# Interface substitutions in a nanobody directed at a NUDIX hydrolase

A loop tyrosine, lying against both the framework and the CDR3 loop of a nanobody (VHH), marked the site studied on the target, a NUDIX hydrolase from Actinomycetes. All structures and outcomes were computed rather than measured.

Target sequence: MDLLPFDEYVRSLNRKRMSAGVLFRDEADRVLFVEPSYKPHWDIPGGACEEGEPPWRTAAREVTEEVGIDRPLGNLLVIDYIPDDSRMPEGMAYVFDGGQVTEAEIKALTITDPEILSVELLPLDTAALRLKPILARRIAVALDAARAGELLICEDGRRVAQ

Starting nanobody: EVQLVESGGGVVQPGGSLRLSCAASGFTLSEFDVSWVRQAPGKGPEWVSSIMGDDGEPLYADSVKGRFTISRDNSKNTLYLQMNSLRPEDTALYYCAKEGPDSIGGIEYSSQGTLVTVSS

Computed backbone of the complex, before any changes:
């Protein structure tokens, strides 16, 4: 039995797609959403991790780029494992705590990213029809995590049984 | 191998019409949200229209409502964009795209784009 050459072994290791997003909220638990220029569904500030970029740097970079907020992120709120299905390979989504913002702070933002049409504070119930369902579920868990001061683990946007 | 190949671009006068096509292979169009996205010179990408994978509902950007019609032919696994009443501001490189059901970087665009030029 021959072992793989090291470079073949390294290429054989499984990989997962990763993204990082940031939960900003106000006193009423409205959430900050972004309206992308290039697709119909809304998102929270964030995006896919680039090569060599860990999720906490992705989150900080995307927040600065998309909404122009430059402050330290809080704790990790959610890790969401997204299973492989016939359509997409498996992935990991991370949600960090952005803390509280106010309507006045959001209205004062200057949005310079051409991929962002608008930003808005909305209750999750109101926003849900504009979101992919998995994202709406993930944000609901992220809000619970923030209220409890915990990190919560999900699969497909649903809390795993513990 | 997943591929999206678009065609049908060209030069047309204002008020004219074009029909864009996007042939998909390696996946079933009706399982995904599929879109037309355009990029004008010096501008960022702009969403134009989508068909939702689950219910087939067409969606349109305000700038094209009433002028553009998105459709798909599942037997040919092909997405279409019928563009009527074209305006100079519709000049752009048009891509088709698919987006998976999750929120992680699953948007895949056609590689080339098809150029639409609307000039008087």
């Amino acid at each position: 039995m021959d072992l793989l050459p090291f470079d073949e072994y390294v290429r054989s290791l499984n990989r997962k797609r990763m993204s990082a997003g940031v939960l900003f909220r106000d006193e009423a638990d409205r959430v900050l959403f972004v309206e992308p220029s290039y697709k119909p569904h809304w998102d929270i500030p964030g995006g896919a991790c680039e090569e060599g970029e860990p999720p906490w740097r992705t989150a900080a970079r995307e927040v600065t780029e998309e909404v122009g907020i430059d402050r330290p992120l809080g704790n990790l709120l959610v890790i969401d494992y997204i299973p492989d299905d016939s359509r997409m390979p498996e992935g990991m989504a991370y949600v960090f705590d952005g803390g509280q913002v106010t309507e006045a702070e959001i209205k004062a933002l200057t949005i310079t990213d051409p991929e962002i049409l608008s930003v808005e504070l909305l209750p999750l119930d109101t926003a849900a029809l504009r979101l992919k369902p998995i994202l709406a579920r993930r944000i609901a868990v992220a809000l619970d995590a923030a209220r409890a001061g915990e990190l919560l683990i999900c699969e497909d946007g649903r809390r795993v049984a513990q | 191998e997943v591929q999206l190949v678009e065609s049908g671009g060209g030069v047309v006068q204002p008020g004219g019409s074009l029909r864009l096509s996007c042939a998909a292979s390696g996946f079933t169009l009706s399982e995904f949200d599929v879109s037309w996205v355009r990029q004008a010179p010096g501008k960022g990408p702009e969403w134009v229209s989508s068909i939702m994978g689950d219910d087939g509902e067409p969606l349109y950007a305000d700038s094209v409502k009433g002028r553009f019609t998105i459709s798909r032919d599942n037997s040919k696994n092909t997405l279409y964009l019928q563009m009527n009443s074209l305006r100079p501001e519709d000049t752009a490189l048009y891509y088709c795209a698919k987006e998976g059901p999750d929120s992680i970087g699953g948007i895949e665009y056609s590689s080339q784009g098809t150029l639409v030029t609307v000039s008087s």

Numbering ran sequentially along each chain, without an antibody scheme. In the starting design, the first lead, binder Pro45, Trp47 and Ile107 met that tyrosine, target Tyr38. Binder Asp33 formed a salt bridge with target Lys132, binder Glu99 with target Lys39 and Lys132, and binder Asp102 with target Arg17. Binder Ile104 rested on the target's strands.

## Trial 1: E31D + P101T + S103R

The predicted grip of the E31D + P101T + S103R variant was far looser than before. Binder Glu31 and Pro101 had contacted target Arg87, and binder Ser103 had hydrogen-bonded to target Arg138. The variant could not be placed reliably, so the cause remained unclear.

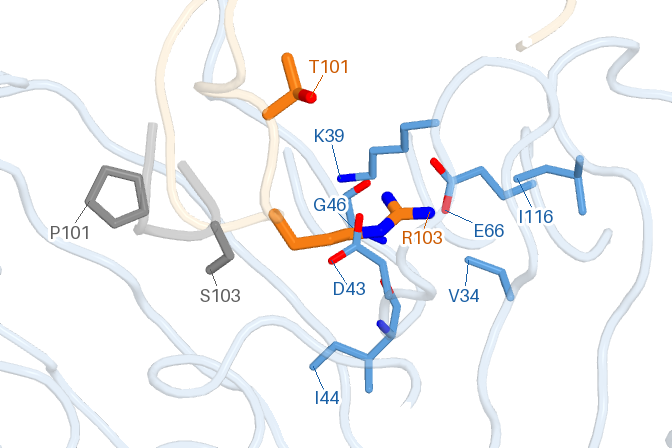
S103R and P101T laid onto the earlier pose near target Lys39, Asp43 and Glu66, with old side chains gray, new ones orange and target residues blue. Only one of the repeated predictions is pictured each time, with dashes for its possible hydrogen bonds; the text counts only contacts that most of the models share.

## Trial 2: P101W + G106M

With P101W + G106M, modelled association was strongly disfavored relative to the current lead. Binder residue 101 left target Arg87 for Asp85, while binder Met106 found no stable partner. The nanobody shifted, perhaps to accommodate the added bulk, gaining a backbone hydrogen bond to target Lys39 but losing those to Arg17, Arg87 and Lys132.

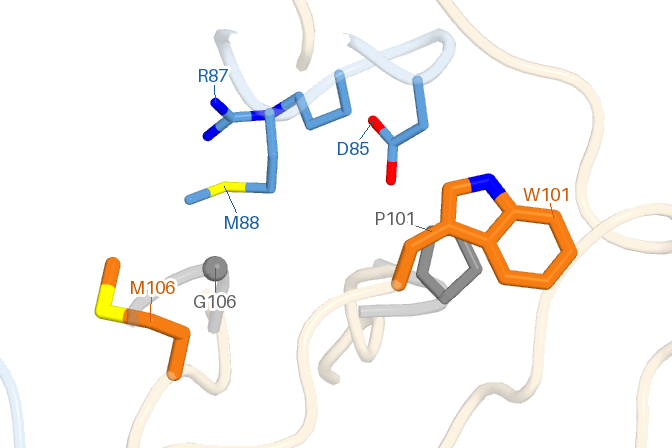
P101W and G106M with target Asp85, Arg87 and Met88.

## Trial 3: E31W + S50I + D102F

Predicted binding fell steeply after E31W + S50I + D102F. No dependable pose emerged. Binder Glu31 had contacted target Arg87, and binder Ser50 had grazed target Pro40. Phenylalanine could not reproduce binder Asp102's salt bridge to target Arg17, a plausible cost that was not tested alone.

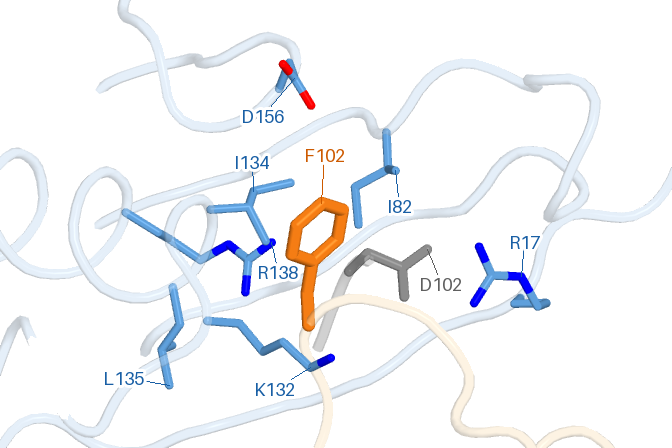
D102F laid onto the earlier pose near target Arg17, Ile82 and Arg138.

## Trial 4: E99M + G105D

In short, E99M + G105D was predicted to be much worse. Methionine removed the charge through which binder Glu99 had paired with target Lys39 and Lys132, and aspartate added one where binder Gly105 had brushed target Ala48. The resulting pose was too uncertain to interpret.

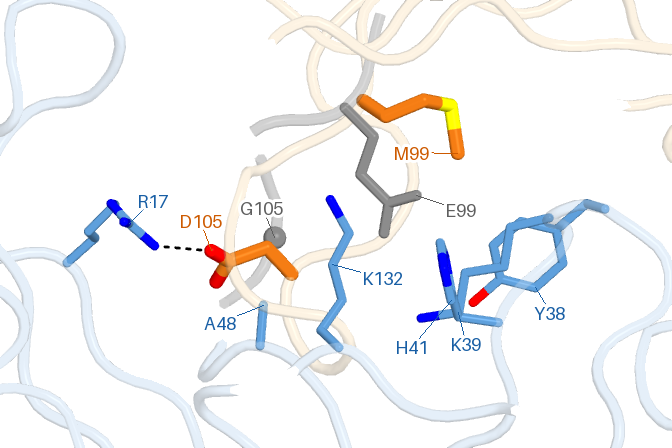
E99M and G105D with target Lys39, Ala48 and Lys132.

## Trial 5: F32L + I107Y

Against the current lead, F32L + I107Y likely won on predicted binding. Binder Leu32 lay against target Arg87, as phenylalanine had. Binder Tyr107 kept the contact with target Tyr38, hydrogen-bonded to its backbone and reached target Lys39. A ring tipped with a hydroxyl appeared to suit this loop, although leucine may also have contributed. Both substitutions were carried forward.

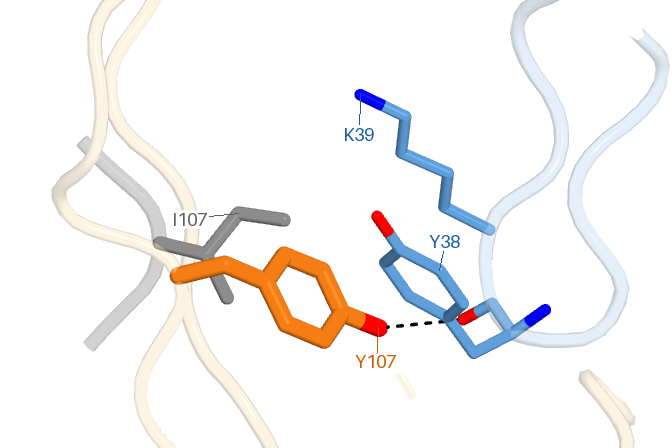
I107Y beside target Tyr38 and Lys39.

## Trial 6: M52E + I104M + G105Y

The M52E + I104M + G105Y variant had a tighter modelled grip than the current lead. Where glycine had offered almost nothing, binder Tyr105 lay against target Ser19, Asp43, Gly46, Gly47 and Ala48 and hydrogen-bonded to the backbone of target Ile44. Glycines leave the main chain accessible, which plausibly suited a flat ring.

Flexible binder Met104 added target Met18 to isoleucine's contacts but lost the backbone hydrogen bond to target Arg17. Binder Glu52 only skimmed target His41, where methionine had packed. Binder Asp102 and Ser103 gained backbone hydrogen bonds to target Arg138. All three substitutions were retained, their separate contributions unresolved.

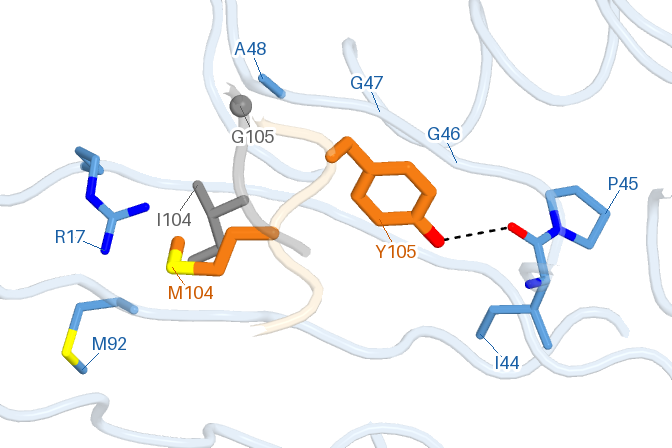
I104M and G105Y with target Arg17, Ile44, Gly46, Gly47 and Met92.

## Trial 7: G53V + P58L + G106A

Computed binding moved upward after G53V + P58L + G106A. None of the replaced residues had made a lasting contact. Binder Val53 now grazed target Arg87 and Lys132, binder Ala106 grazed target Arg17 and Met88, and binder Leu58 had no steady partner. The salt bridge to target Lys132 passed from binder Glu99 to Glu52.

These small contacts explained little, though replacing glycines may have stiffened the loops. The variant became the current lead.

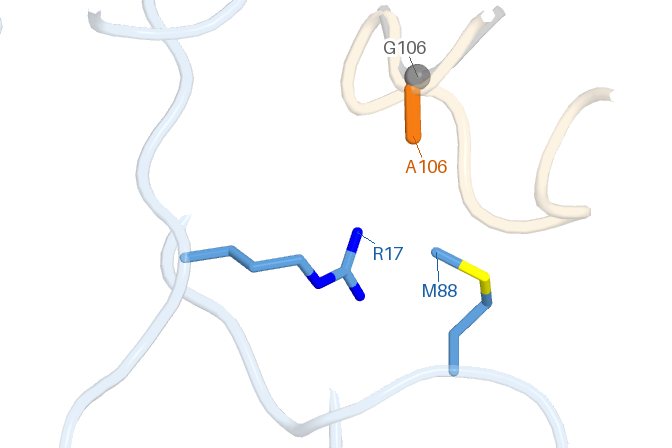
G106A near target Arg17 and Met88.

## Trial 8: P101G + Y105G + Y107I

For the binder carrying P101G + Y105G + Y107I, predicted association was heavily disfavored. Reverting both binder tyrosines removed the packing around target Gly46 and Gly47 and the hydrogen bonds to the target backbone at Ile44 and Tyr38. Binder Gly101 also gave up proline's contact with target Arg87. Any of these losses could have mattered.

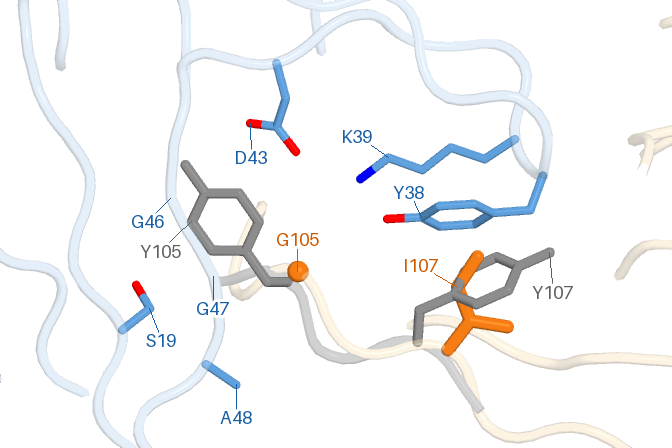
Y105G and Y107I with target Tyr38, Lys39, Gly46 and Gly47.

## Trial 9: E99W + D102E

The prediction for E99W + D102E was, put simply, far worse. Binder Trp99 lay against target Lys39, Pro40 and Lys132 but forfeited the salt bridge to Lys39. The longer binder Glu102 paired with both target Arg17 and Arg138. The pose shifted, however, and packing on target Tyr38, Met88 and Leu135 diminished, which may have outweighed those additions.

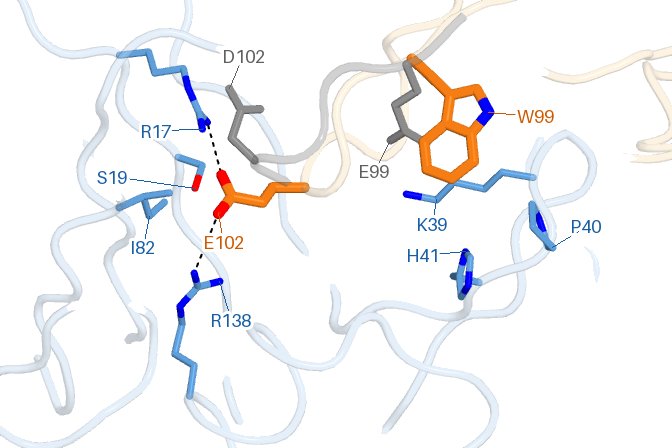
D102E and E99W near target Arg17, Lys39 and Arg138, with the old binder laid onto the new pose.

## Trial 10: E99W + S103E + Y105Q

E99W + S103E + Y105Q likely lost on computed binding, by a wide margin. Binder Glu103 gained a salt bridge to target Arg138, while binder Trp99 lost the one to target Lys39. Binder Gln105 contacted target Met88 instead of tyrosine's partners, suggesting that a flexible amide could not stand in for the ring.

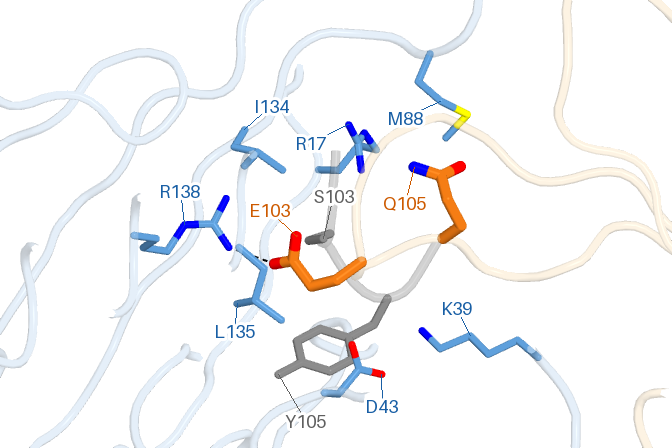
Y105Q and S103E with target Asp43, Met88 and Arg138.

## Trial 11: E31D + L32F + Y105G

The expected grip of the E31D + L32F + Y105G variant was much looser. Binder Asp31 stayed on target Arg87, and binder residue 32 returned there from target Met88. Binder Gly105 kept none of tyrosine's contacts. That vacancy seemed the likeliest cause, although interactions with target Leu135 and Arg138 were also lost.

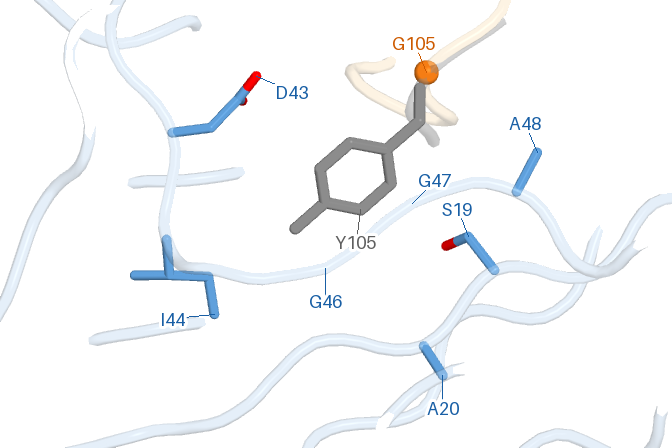
Y105G with target Ser19, Ile44, Gly46 and Gly47.

## Trial 12: D54Y + Y105R + Y107R

Modelled association was strongly disfavored with D54Y + Y105R + Y107R. Binder Arg105 formed salt bridges with target Asp43 and Glu66, and binder Arg107 with target Glu115, while binder Tyr54 made no lasting contact. However, Arg105 sat near the like charge of target Lys39, and both arginines packed less widely than the tyrosines. The new ion pairs apparently did not repay those costs.

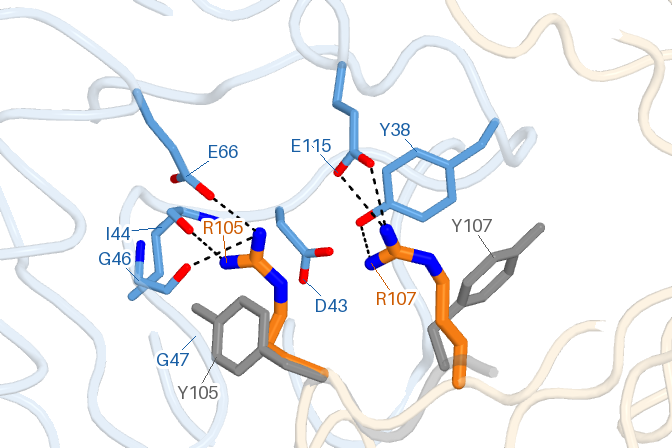
Y105R and Y107R with target Tyr38, Asp43, Glu66 and Glu115.

## Trial 13: E52Y + G100Y + M104E

Predicted binding dropped sharply after E52Y + G100Y + M104E. In a shifted pose, binder residue 104 left the patch around target Ile82, Met92 and Ala93 for target Lys39 and Leu135, consistent with the cost of burying a carboxylate on a largely nonpolar surface. Binder residue 52 traded its salt bridge with target Lys132 for contact with His41, and binder Tyr100 leaned on target Met88.

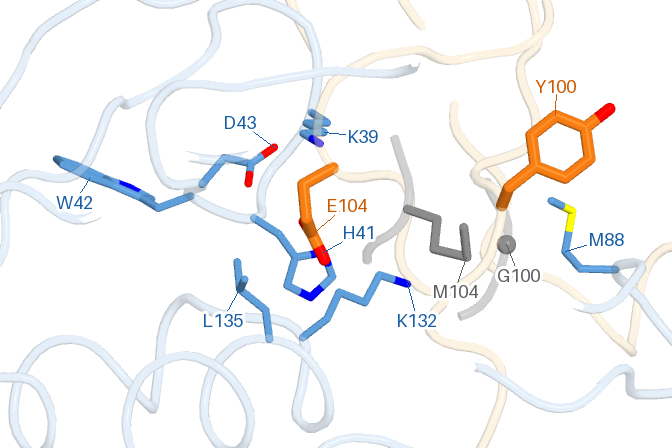
M104E and G100Y near target Lys39, Met88 and Leu135, with the old binder laid onto the new pose.

## Trial 14: L32F + V53F + Y105N

The computed verdict on L32F + V53F + Y105N was much worse. Binder Phe32 moved from target Met88 to Arg87, which binder Phe53 only brushed. Binder Asn105, like glutamine before it, settled on target Met88. Leaving the target's Gly46 and Gly47 surface uncovered probably contributed.

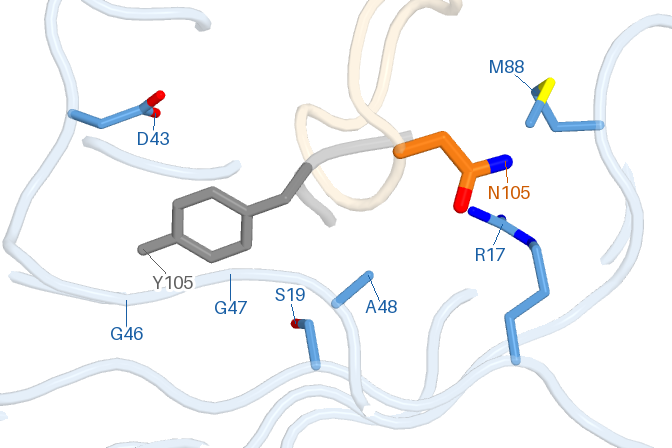
Y105N with target Gly46, Gly47 and Met88.

## Trial 15: E52T + S103N + Y107K

Against the current lead, E52T + S103N + Y107K likely lost heavily on predicted binding. Binder Thr52 dropped the salt bridge to target Lys132, and binder Asn103 hydrogen-bonded to target Asp43 instead of Arg138. Binder Lys107 paired with target Glu115 but lacked tyrosine's bond to the target Tyr38 backbone. Retaining binder Met104 and Tyr105 was evidently not sufficient.

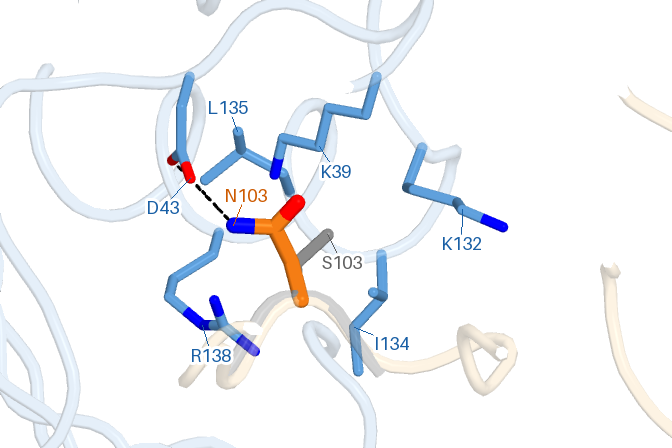
S103N with target Asp43, Leu135 and Arg138.

## Trial 16: E31D + E52M + S103G

The modelled grip of the E31D + E52M + S103G variant was about as tight as before. Binder Asp31 still met target Arg87, and binder Gly103 kept the backbone hydrogen bond to target Arg138 while losing contact with Leu135. Binder Met52 rested on target His41, and binder Glu99 resumed the salt bridge to target Lys132, possibly compensating. The substitutions were not carried forward.

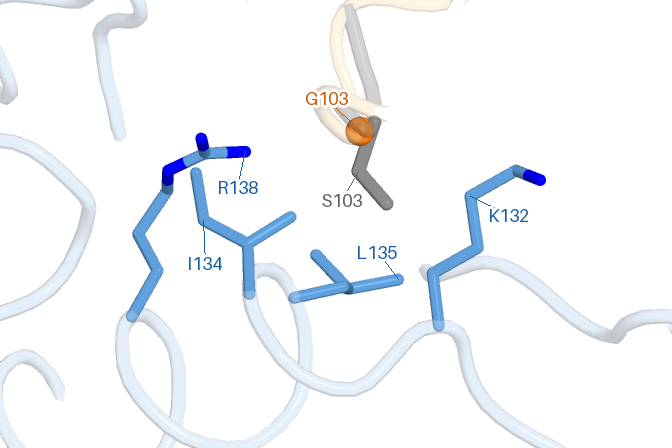
S103G near target Leu135 and Arg138.

## Trial 17: G100W + P101Q + Y105L

With G100W + P101Q + Y105L, computed association was far less favorable. The pose shifted, with binder Trp100 lying against target Arg17 and Met88 and binder Gln101 retaining little of proline's contact with target Arg87. Binder Leu105 reached only target Asp43, suggesting that nonpolar bulk could not replace tyrosine's shape and hydroxyl.

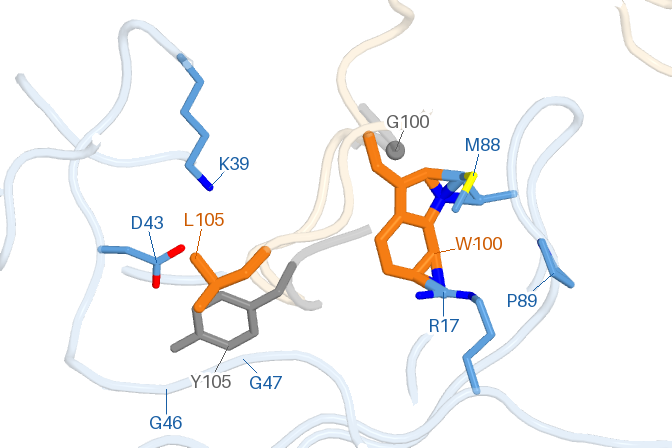
Y105L and G100W with target Arg17, Asp43 and Met88.

## Trial 18: V53S + S103H + Y107F

Predicted binding moved far downward after V53S + S103H + Y107F. Binder Phe107 still lay against target Tyr38 and Lys39 but, lacking a hydroxyl, lost the hydrogen bond. Binder Ser53 lost valine's light contacts. Binder His103 engaged target Lys39, Leu135 and Arg138 in an altered pose. Either the missing hydroxyl or histidine's bulk could have contributed.

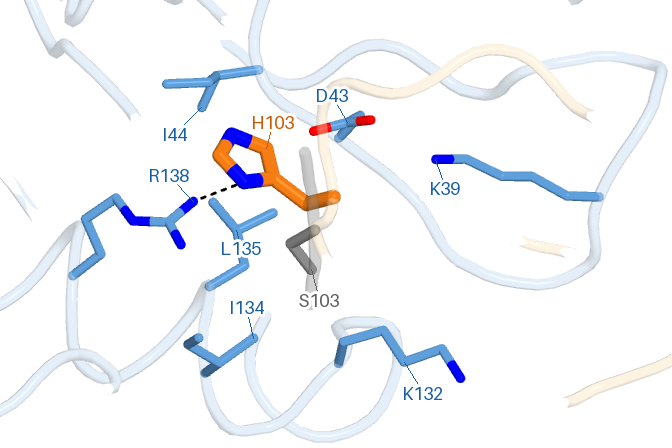
S103H with target Lys39, Leu135 and Arg138.

## The final design and the target's preferences

The best design was that of trial 7, carrying F32L + M52E + G53V + P58L + I104M + G105Y + G106A + I107Y. It was predicted to bind far better than the starting nanobody, with a confidently modelled interface.

Final nanobody: EVQLVESGGGVVQPGGSLRLSCAASGFTLSELDVSWVRQAPGKGPEWVSSIEVDDGELLYADSVKGRFTISRDNSKNTLYLQMNSLRPEDTALYYCAKEGPDSMYAYEYSSQGTLVTVSS

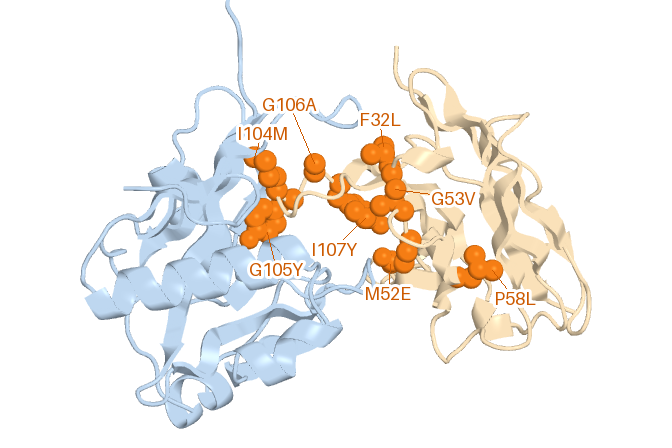
The whole final complex, with the target pale blue, the binder pale orange and side chains that differ from the start as orange spheres.

The predictions favored an interface centered on CDR3, although no substitution was tested alone. They supported tyrosine at binder position 105, covering target Gly46 and Gly47 and bonding to the Ile44 backbone, and tyrosine at binder position 107, engaging target Tyr38 and Lys39 alongside the framework's Trp47. Binder position 104 suited a nonpolar chain such as methionine, position 103 a small residue, and position 101 its original proline. Acidic binder residues at 33, 99 and 102 complemented target Lys132, Lys39 and Arg17, respectively, while binder positions 31 and 52 tolerated some variation.

The predictions disfavored variants that replaced either binder tyrosine, put a carboxylate at 104, removed the acid at 99 or 102, or enlarged 100, 101 or 103. New salt bridges did not rescue designs that gave up close packing and hydrogen bonds to the target backbone.